Side-chain replacements in a minibinder directed at a Bacteroidota nuclear pore complex subunit

The starting design was a 92-residue minibinder that lay with its first two helices, and the loop between them, against a largely helical face of its target, a nuclear pore complex subunit from a Bacteroidota bacterium (possibly a single domain of it). All structures and binding effects described here were computed by structure prediction, not measured in a laboratory.

Target sequence: MDNLIIESTVKTPEVKLNSNGFLEISGKSIPENSIAFYQPLYAWLDNYATNPAAKTELKISLEYFNTSSSKCLLDVLRKLDVLNKSGKSSVSVTWYYEDGDDDMLEAGDDYKSLVPLPFSFMKV

Starting binder sequence: SVRAELRRTLALLRELKAAGVKRPPLIVTNWIKELLDDARKAREAAAAGEEVEDDDNPAEFPEEIEELFGLIRYFFTEEEYDFYKSVYEGNQ

This is the structural model for those sequences.
């Protein structure tokens, strides 16, 4: 299947979803329509889950996201939770946060408490 | 829609309660506040005679609103419950 590549803008993150299992969402996520922005990610993940890589590693490196994106990101993580529970792929998440960005670290901890996926935290 | 976000929020809070979670994380409390603010605005727009879809008007699903406040009372302090109630009612 094809990879999903979305270039970043001032309001939307860079997205790199590779069928080899390396997934990345990075930058800022303040789209005017978060549901429309994240819909291709949902579609890609649904298809990927039918024949995934043995390991799936999601890198999240967000400088900022708005409330609507935060709901969409939970939906991304829940699709990966379903995949992980299926046994078809071993899924892990690495949450990046800048040194001193306590709010972004807390947000990562919040998502870790909401989905039973392995989270690693990486200070940058 | 307001009703779709309400149902999603109810499902999450029911799940957290069943799992024995004592307090939802901050990101969830922000989602609750935004939902209640949106519901209040839609109710006020409908009362002012504006066209409001049934799925946006909380008067069309009062039992689900009542359940949400029941779950808020379960998870949060009396002061926090009063805050969420004031967001929904528009009290100052």

From the binder's first helix, Glu5 and Glu15 formed salt bridges with target Lys71 and Arg78, respectively. Binder Pro25, in the loop, and Ile27 and Val28, in the second helix, covered the patch formed by target Asp110, Tyr111 and Leu114. Further along, binder Trp31 rested on target Ser70, Lys71 and Leu74, and binder Glu34 on target Thr67. Each variant was made from the current lead, initially this design, and compared with it. Replaced residues always belong to the binder.

The first variant combined Leu26→Ala and Glu34→Gln. Leu26 had only grazed target Glu106 and Asp110, while Glu34 had paired with target Lys71 besides touching Thr67. The change seemed to do little to predicted binding, and the lead was unchanged. Ala26 remained peripheral, and Gln34 kept the packing but not the salt bridge, suggesting that this charge pair was dispensable.

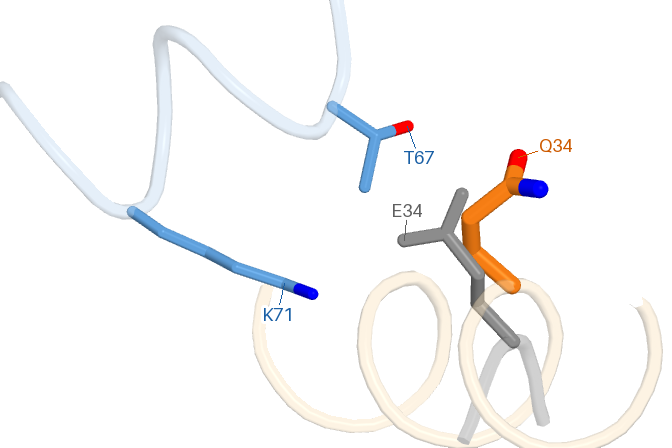
Glu34→Gln near target Thr67 and Lys71, with the old side chain in gray, the new one in orange and target residues in blue. Throughout, dashed lines are the polar contacts of just the one model drawn; the discussion ignores those that don't recur across predictions.

Glu34→Ile removed the same carboxylate from beside target Thr67 and Lys71. In the model this was a loss for binding, and no reliable placement of the binder emerged. Since glutamine had been tolerated, the site may prefer a long polar side chain to a branched hydrocarbon.

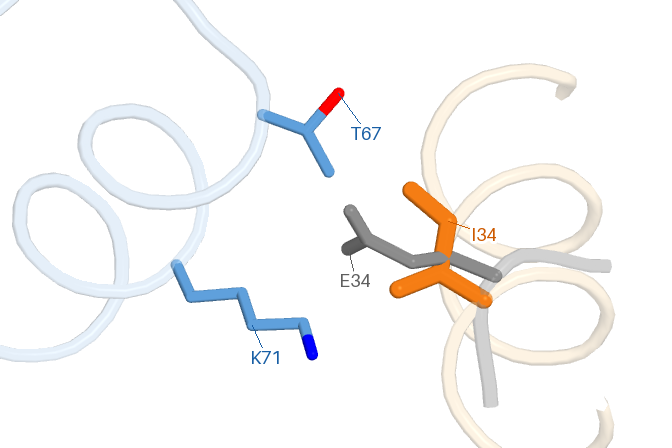
Glu34→Ile beside target Thr67 and Lys71.

Leu35→Asp altered a second-helix residue that had made no consistent contact with the target. Given this replacement, the variant was expected to far surpass the current lead in binding, and it took its place. Asp35 formed a salt bridge with target Lys71, while binder Glu34 gave up its own. Binder Glu5 gained hydrogen bonds to target Ser68 and Lys71, and binder Arg8 settled against target Ile35. A better-placed partner for the lysine's positive charge probably helped seat both helices.

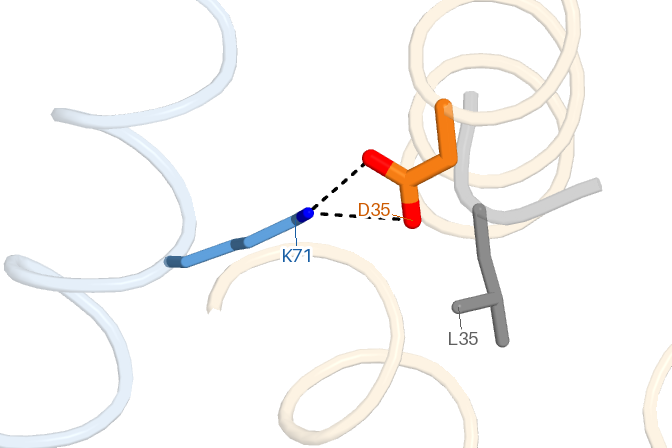
Leu35→Asp with target Lys71.

Trp31→Tyr exchanged the ring that had packed against target Thr67, Ser70, Lys71 and Leu74 and hydrogen-bonded to Ser70. The change seemed to hurt predicted binding and was not kept. Tyr31 still hydrogen-bonded to Ser70 but no longer reached Leu74, and binder Ile27 lost touch with target Phe65. The broader indole presumably covered this nonpolar surface better.

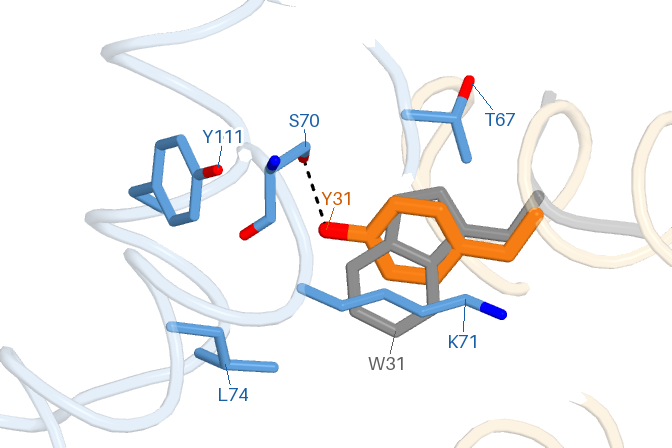
Trp31→Tyr among target Thr67, Ser70, Lys71, Leu74 and Tyr111.

Glu5→Ala and Pro25→Phe were introduced together. Glu5 had bonded to target Ser68 and Lys71, and Pro25 had rested on target Asp110 and Leu114. The pair amounted to a large predicted loss, with no dependable arrangement of the complex. Stripping away polar contacts or putting a bulky ring in place of a rigid loop residue could each have been responsible.

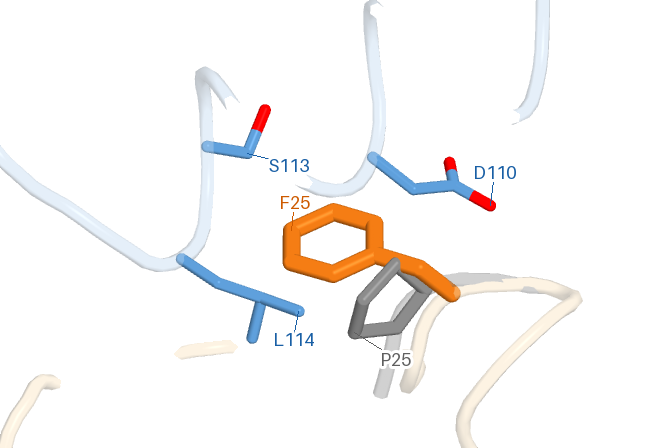
Pro25→Phe near target Asp110, Ser113 and Leu114.

Leu16→Asn changed a first-helix residue that had only brushed target Leu114. The variant was expected to fall short of the current lead in binding. Asn16 was equally marginal, and binder Leu12 gained packing against target Leu114, so the contacts did not explain the decline. Asparagine's poor fit to helices is one possibility.

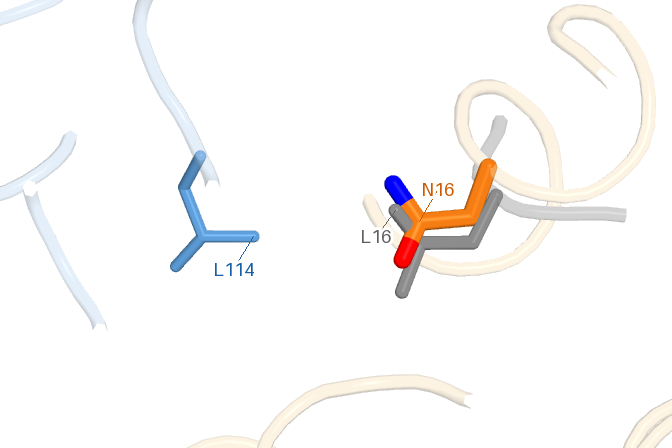
Leu16→Asn near target Leu114.

Glu5→Asp and Glu15→Asp shortened two acids, the first engaged with target Ser68 and Lys71 and the second with target Arg78. The change appeared to weaken modelled binding and was discarded. Asp15 preserved its salt bridge, but Asp5 retained only the backbone hydrogen bond to Lys71, and binder Ile27 left target Phe65. Insufficient reach at position 5 was a plausible cause, although it was not tested alone.

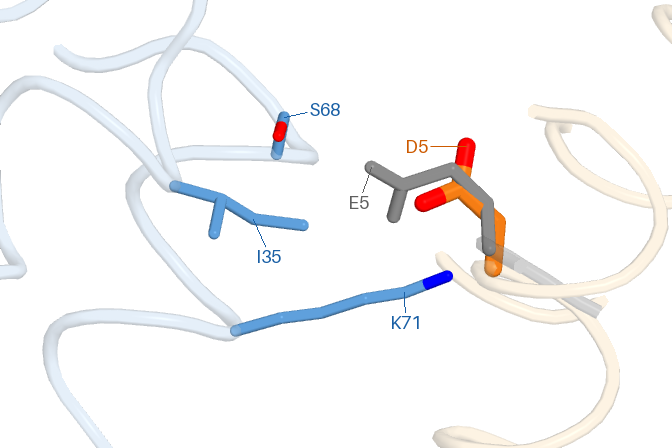
Glu5→Asp with target Ile35, Ser68 and Lys71.

Ile27→Lys put a charge where isoleucine had packed against target Phe65, Asp110 and Tyr111, with its backbone hydrogen-bonded to Asp110. By the prediction, this was a severe loss for binding, and the binder's position became uncertain. Despite the nearby aspartate, a site lined with aromatic rings probably could not accommodate a buried amino group.

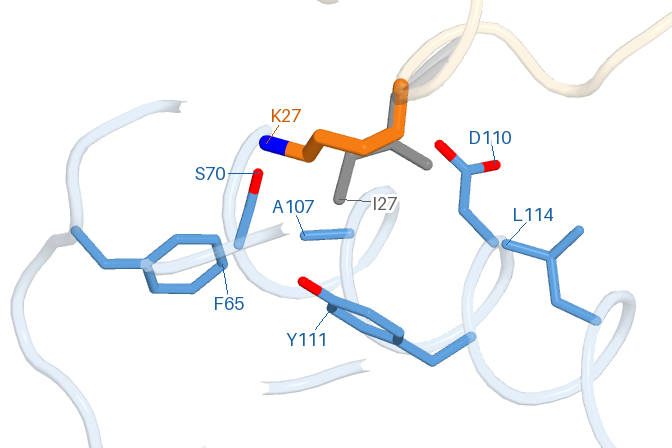
Ile27→Lys among target Phe65, Ser70, Asp110, Tyr111 and Leu114.

Arg8→Glu was paired with Asp35→Asn. Arg8 had lain against target Ile35 and Lys71, and Asp35 had formed its salt bridge with that lysine. Given both replacements, binding was expected to fall far below that of the current lead. Both new residues made only glancing contact with Lys71, and binder Glu5, Thr9 and Leu12 lost contacts with target Ser68, Lys71 and Leu74, respectively. The first helix appeared to have loosened, though the blame could not be divided.

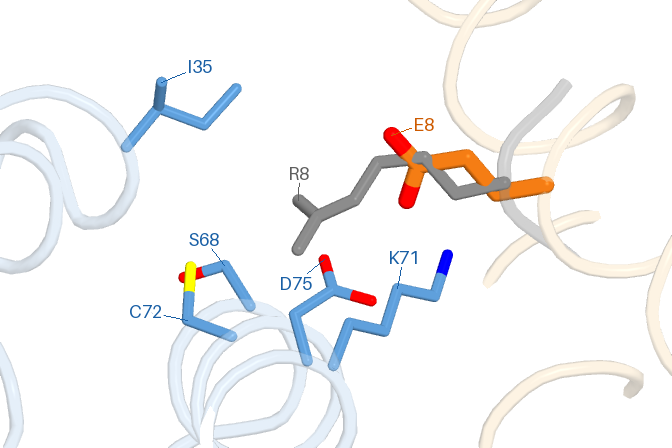
Arg8→Glu near target Ile35, Ser68, Lys71, Cys72 and Asp75.

Trp31→Phe and Asp35→Leu removed, respectively, the indole bonded to target Ser70 and the acid paired with target Lys71. The change seemed to hurt predicted binding badly, and the model could not place the binder with confidence. Restoring Leu35 presumably undid the earlier gain, and phenylalanine, which is smaller than tryptophan and lacks a hydrogen-bond donor, may have added to the loss.

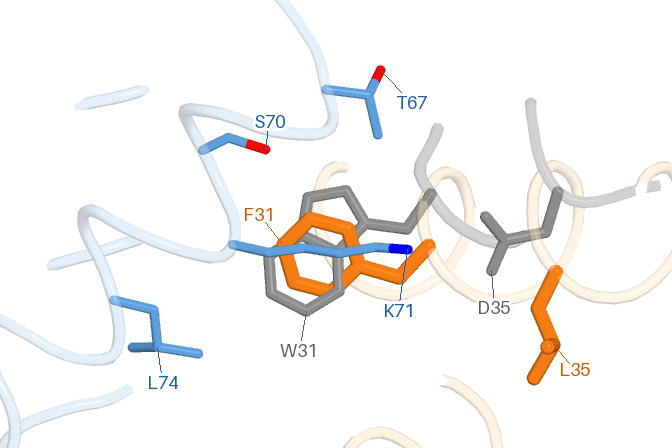
Trp31→Phe and Asp35→Leu facing target Thr67, Ser70, Lys71 and Leu74.

Pro25→Ala and Val28→Ile both lay near target Leu114. Pro25 had packed against it and against target Asp110, whereas Val28 by now scarcely reached it. The computed result was a loss for binding. Ile28 made firmer contact with Leu114, but Ala25 kept only Asp110, and binder Ile27 lost target Phe65. The added bulk at position 28 may not have compensated for the proline's packing and rigidity.

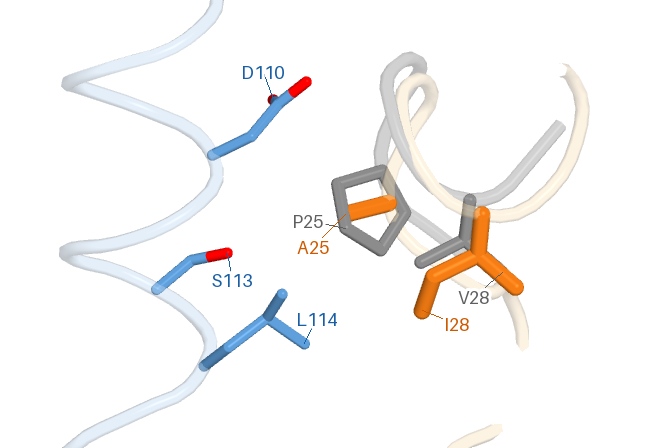
Pro25→Ala and Val28→Ile near target Asp110, Ser113 and Leu114.

Arg8→Met substituted an uncharged chain for the arginine lying against target Ile35 and Lys71. This variant was expected to bind better than the current lead and succeeded it. Met8 kept both contacts and added target Cys72, although binder Ile27 lost target Phe65. A flexible nonpolar chain probably suited this patch, and it also removed a positive charge from beside the lysine.

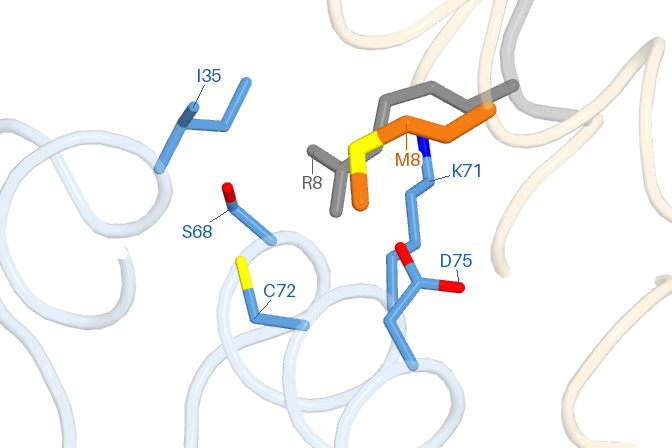
Arg8→Met among target Ile35, Ser68, Lys71, Cys72 and Asp75.

Leu12→Thr was combined with Glu34→Gln. Leu12 had packed against target Leu74 and Leu114, and Glu34 had touched and hydrogen-bonded to target Thr67. The change seemed to help predicted binding, and both replacements were carried forward. Thr12 gave up Leu114 but held Leu74 and hydrogen-bonded to target Arg78, while Gln34 kept only its packing. Binder Ile27 and Val28 gained contact with target Ser70 and Leu114, respectively. Threonine's methyl and hydroxyl may suit this boundary between nonpolar and charged surface, but neither replacement was isolated.

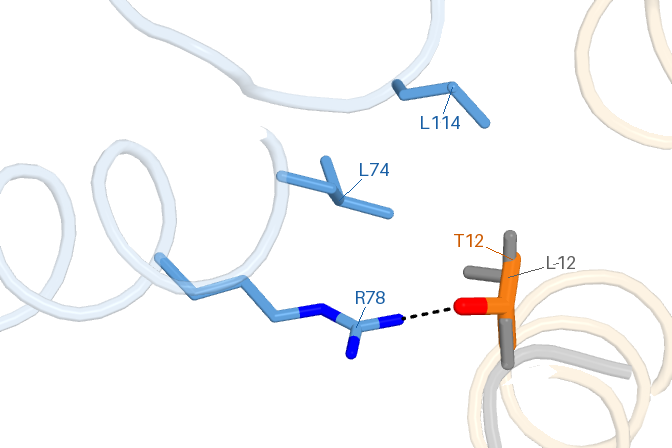
Leu12→Thr with target Leu74, Arg78 and Leu114.

Met8→His and Asp35→Asn replaced the methionine on target Ile35, Lys71 and Cys72 and the aspartate paired with Lys71. Together they were a large loss for modelled binding. His8 hydrogen-bonded to target Asp75 and the Lys71 backbone but left Ile35 and Cys72. Asn35 hardly reached the lysine, and binder Glu5 detached from target Ser68. The new hydrogen bonds apparently could not offset the lost packing and charge pairing.

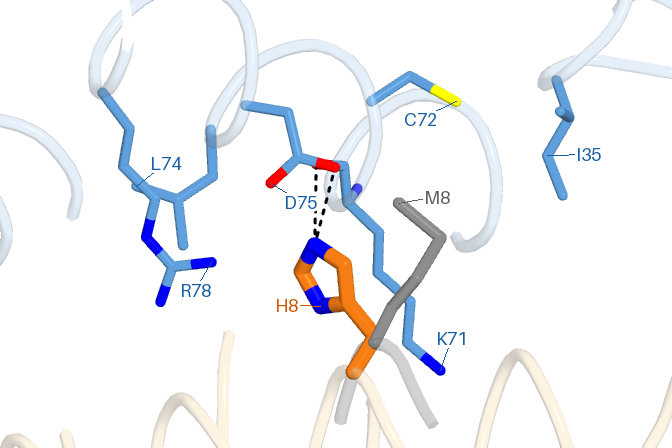
Met8→His near target Ile35, Lys71, Cys72 and Asp75.

Glu5→Asn neutralized and shortened the residue that had contacted target Ser68 and held target Lys71 through a salt bridge and a backbone hydrogen bond. The variant was expected to bind less well than the current lead. Asn5 kept the hydrogen bonds but lost the salt bridge and the packing against Ser68, suggesting that hydrogen bonding alone was insufficient here.

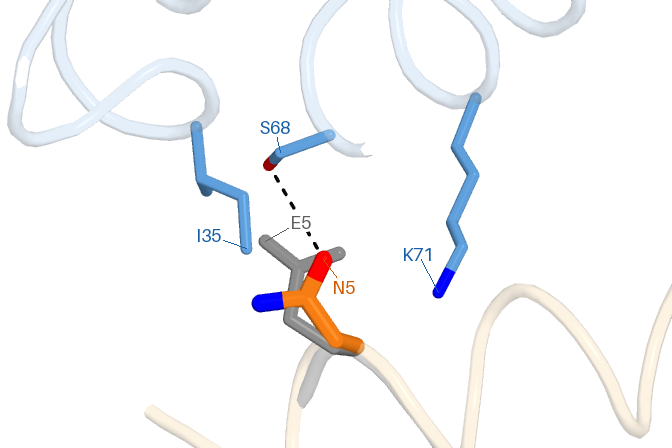
Glu5→Asn with target Ile35, Ser68 and Lys71.

Glu5→Lys reversed the charge of the same residue, again beside target Ser68 and Lys71. The change seemed to weaken predicted binding sharply. Lys5 retained packing on Ser68 and the backbone hydrogen bond, but neither side-chain polar interaction. Repulsion from the target lysine would explain why it fared worse than asparagine.

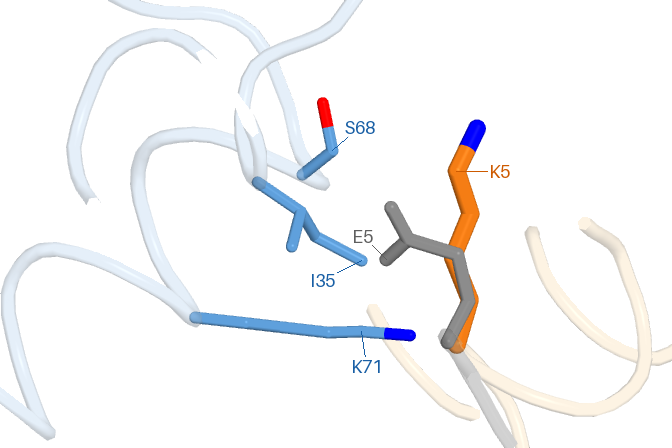
Glu5→Lys with target Ile35, Ser68 and Lys71.

Glu5→Leu was paired with Ile27→Leu. Glu5 had engaged target Ser68 and Lys71, and Ile27 had packed against target Phe65, Ser70, Asp110 and Tyr111. In the model the pair made essentially no difference to binding, and the lead was retained. Leu5 lost the salt bridge and the Ser68 hydrogen bond but reached target Ile35, while Leu27 kept only Asp110 and Tyr111. Nonpolar packing at position 5 may have substituted for the charge pair, though the separate effects were unknown.

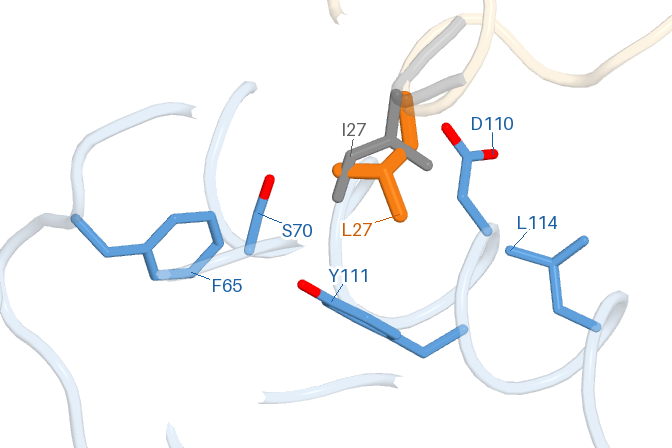
Ile27→Leu among target Phe65, Ser70, Asp110, Tyr111 and Leu114.

The best design overall carried Arg8→Met, Leu12→Thr, Glu34→Gln and Leu35→Asp. Its interface was modelled with confidence, and it was predicted to bind far better than the starting design.

Final binder sequence: SVRAELRMTLATLRELKAAGVKRPPLIVTNWIKQDLDDARKAREAAAAGEEVEDDDNPAEFPEEIEELFGLIRYFFTEEEYDFYKSVYEGNQ

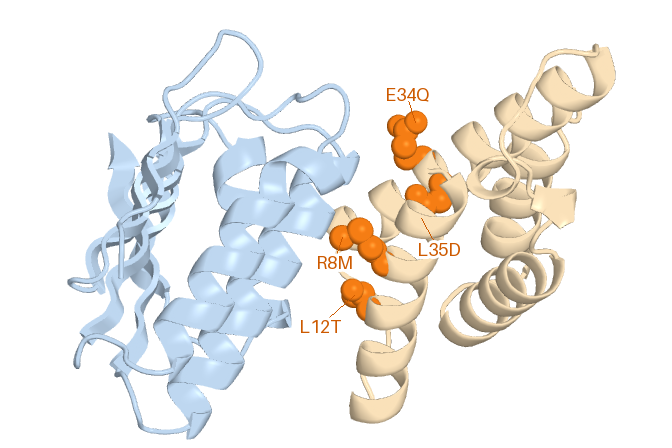
The final complex, with the target in pale blue, the binder in pale orange and side chains differing from the start as orange spheres.

The predictions favored a binder organized around target Lys71, with acids at binder positions 35 and 5 pairing with its charge and Thr9 hydrogen-bonding to it. Asp35 gave the largest gain from a single replacement, and every variant that removed it fared far worse, although each carried a second change. At position 5, glutamate was preferred to shorter or positive side chains, with leucine a possible alternative. Methionine at position 8 suited target Ile35 and Cys72, while binder Thr12 and Glu15 supplied polar partners for target Arg78.

On the rest of the face, the predictions favored tryptophan at binder position 31, spanning target Ser70 and Leu74, and an aliphatic residue at 27 against target Tyr111. Binder Leu16, Pro25 and Val28 surrounded target Leu114, and position 34 accepted glutamine or glutamate beside target Thr67. They argued against lysine at binder positions 5 or 27, a smaller ring at 31, isoleucine at 34 and asparagine at 16.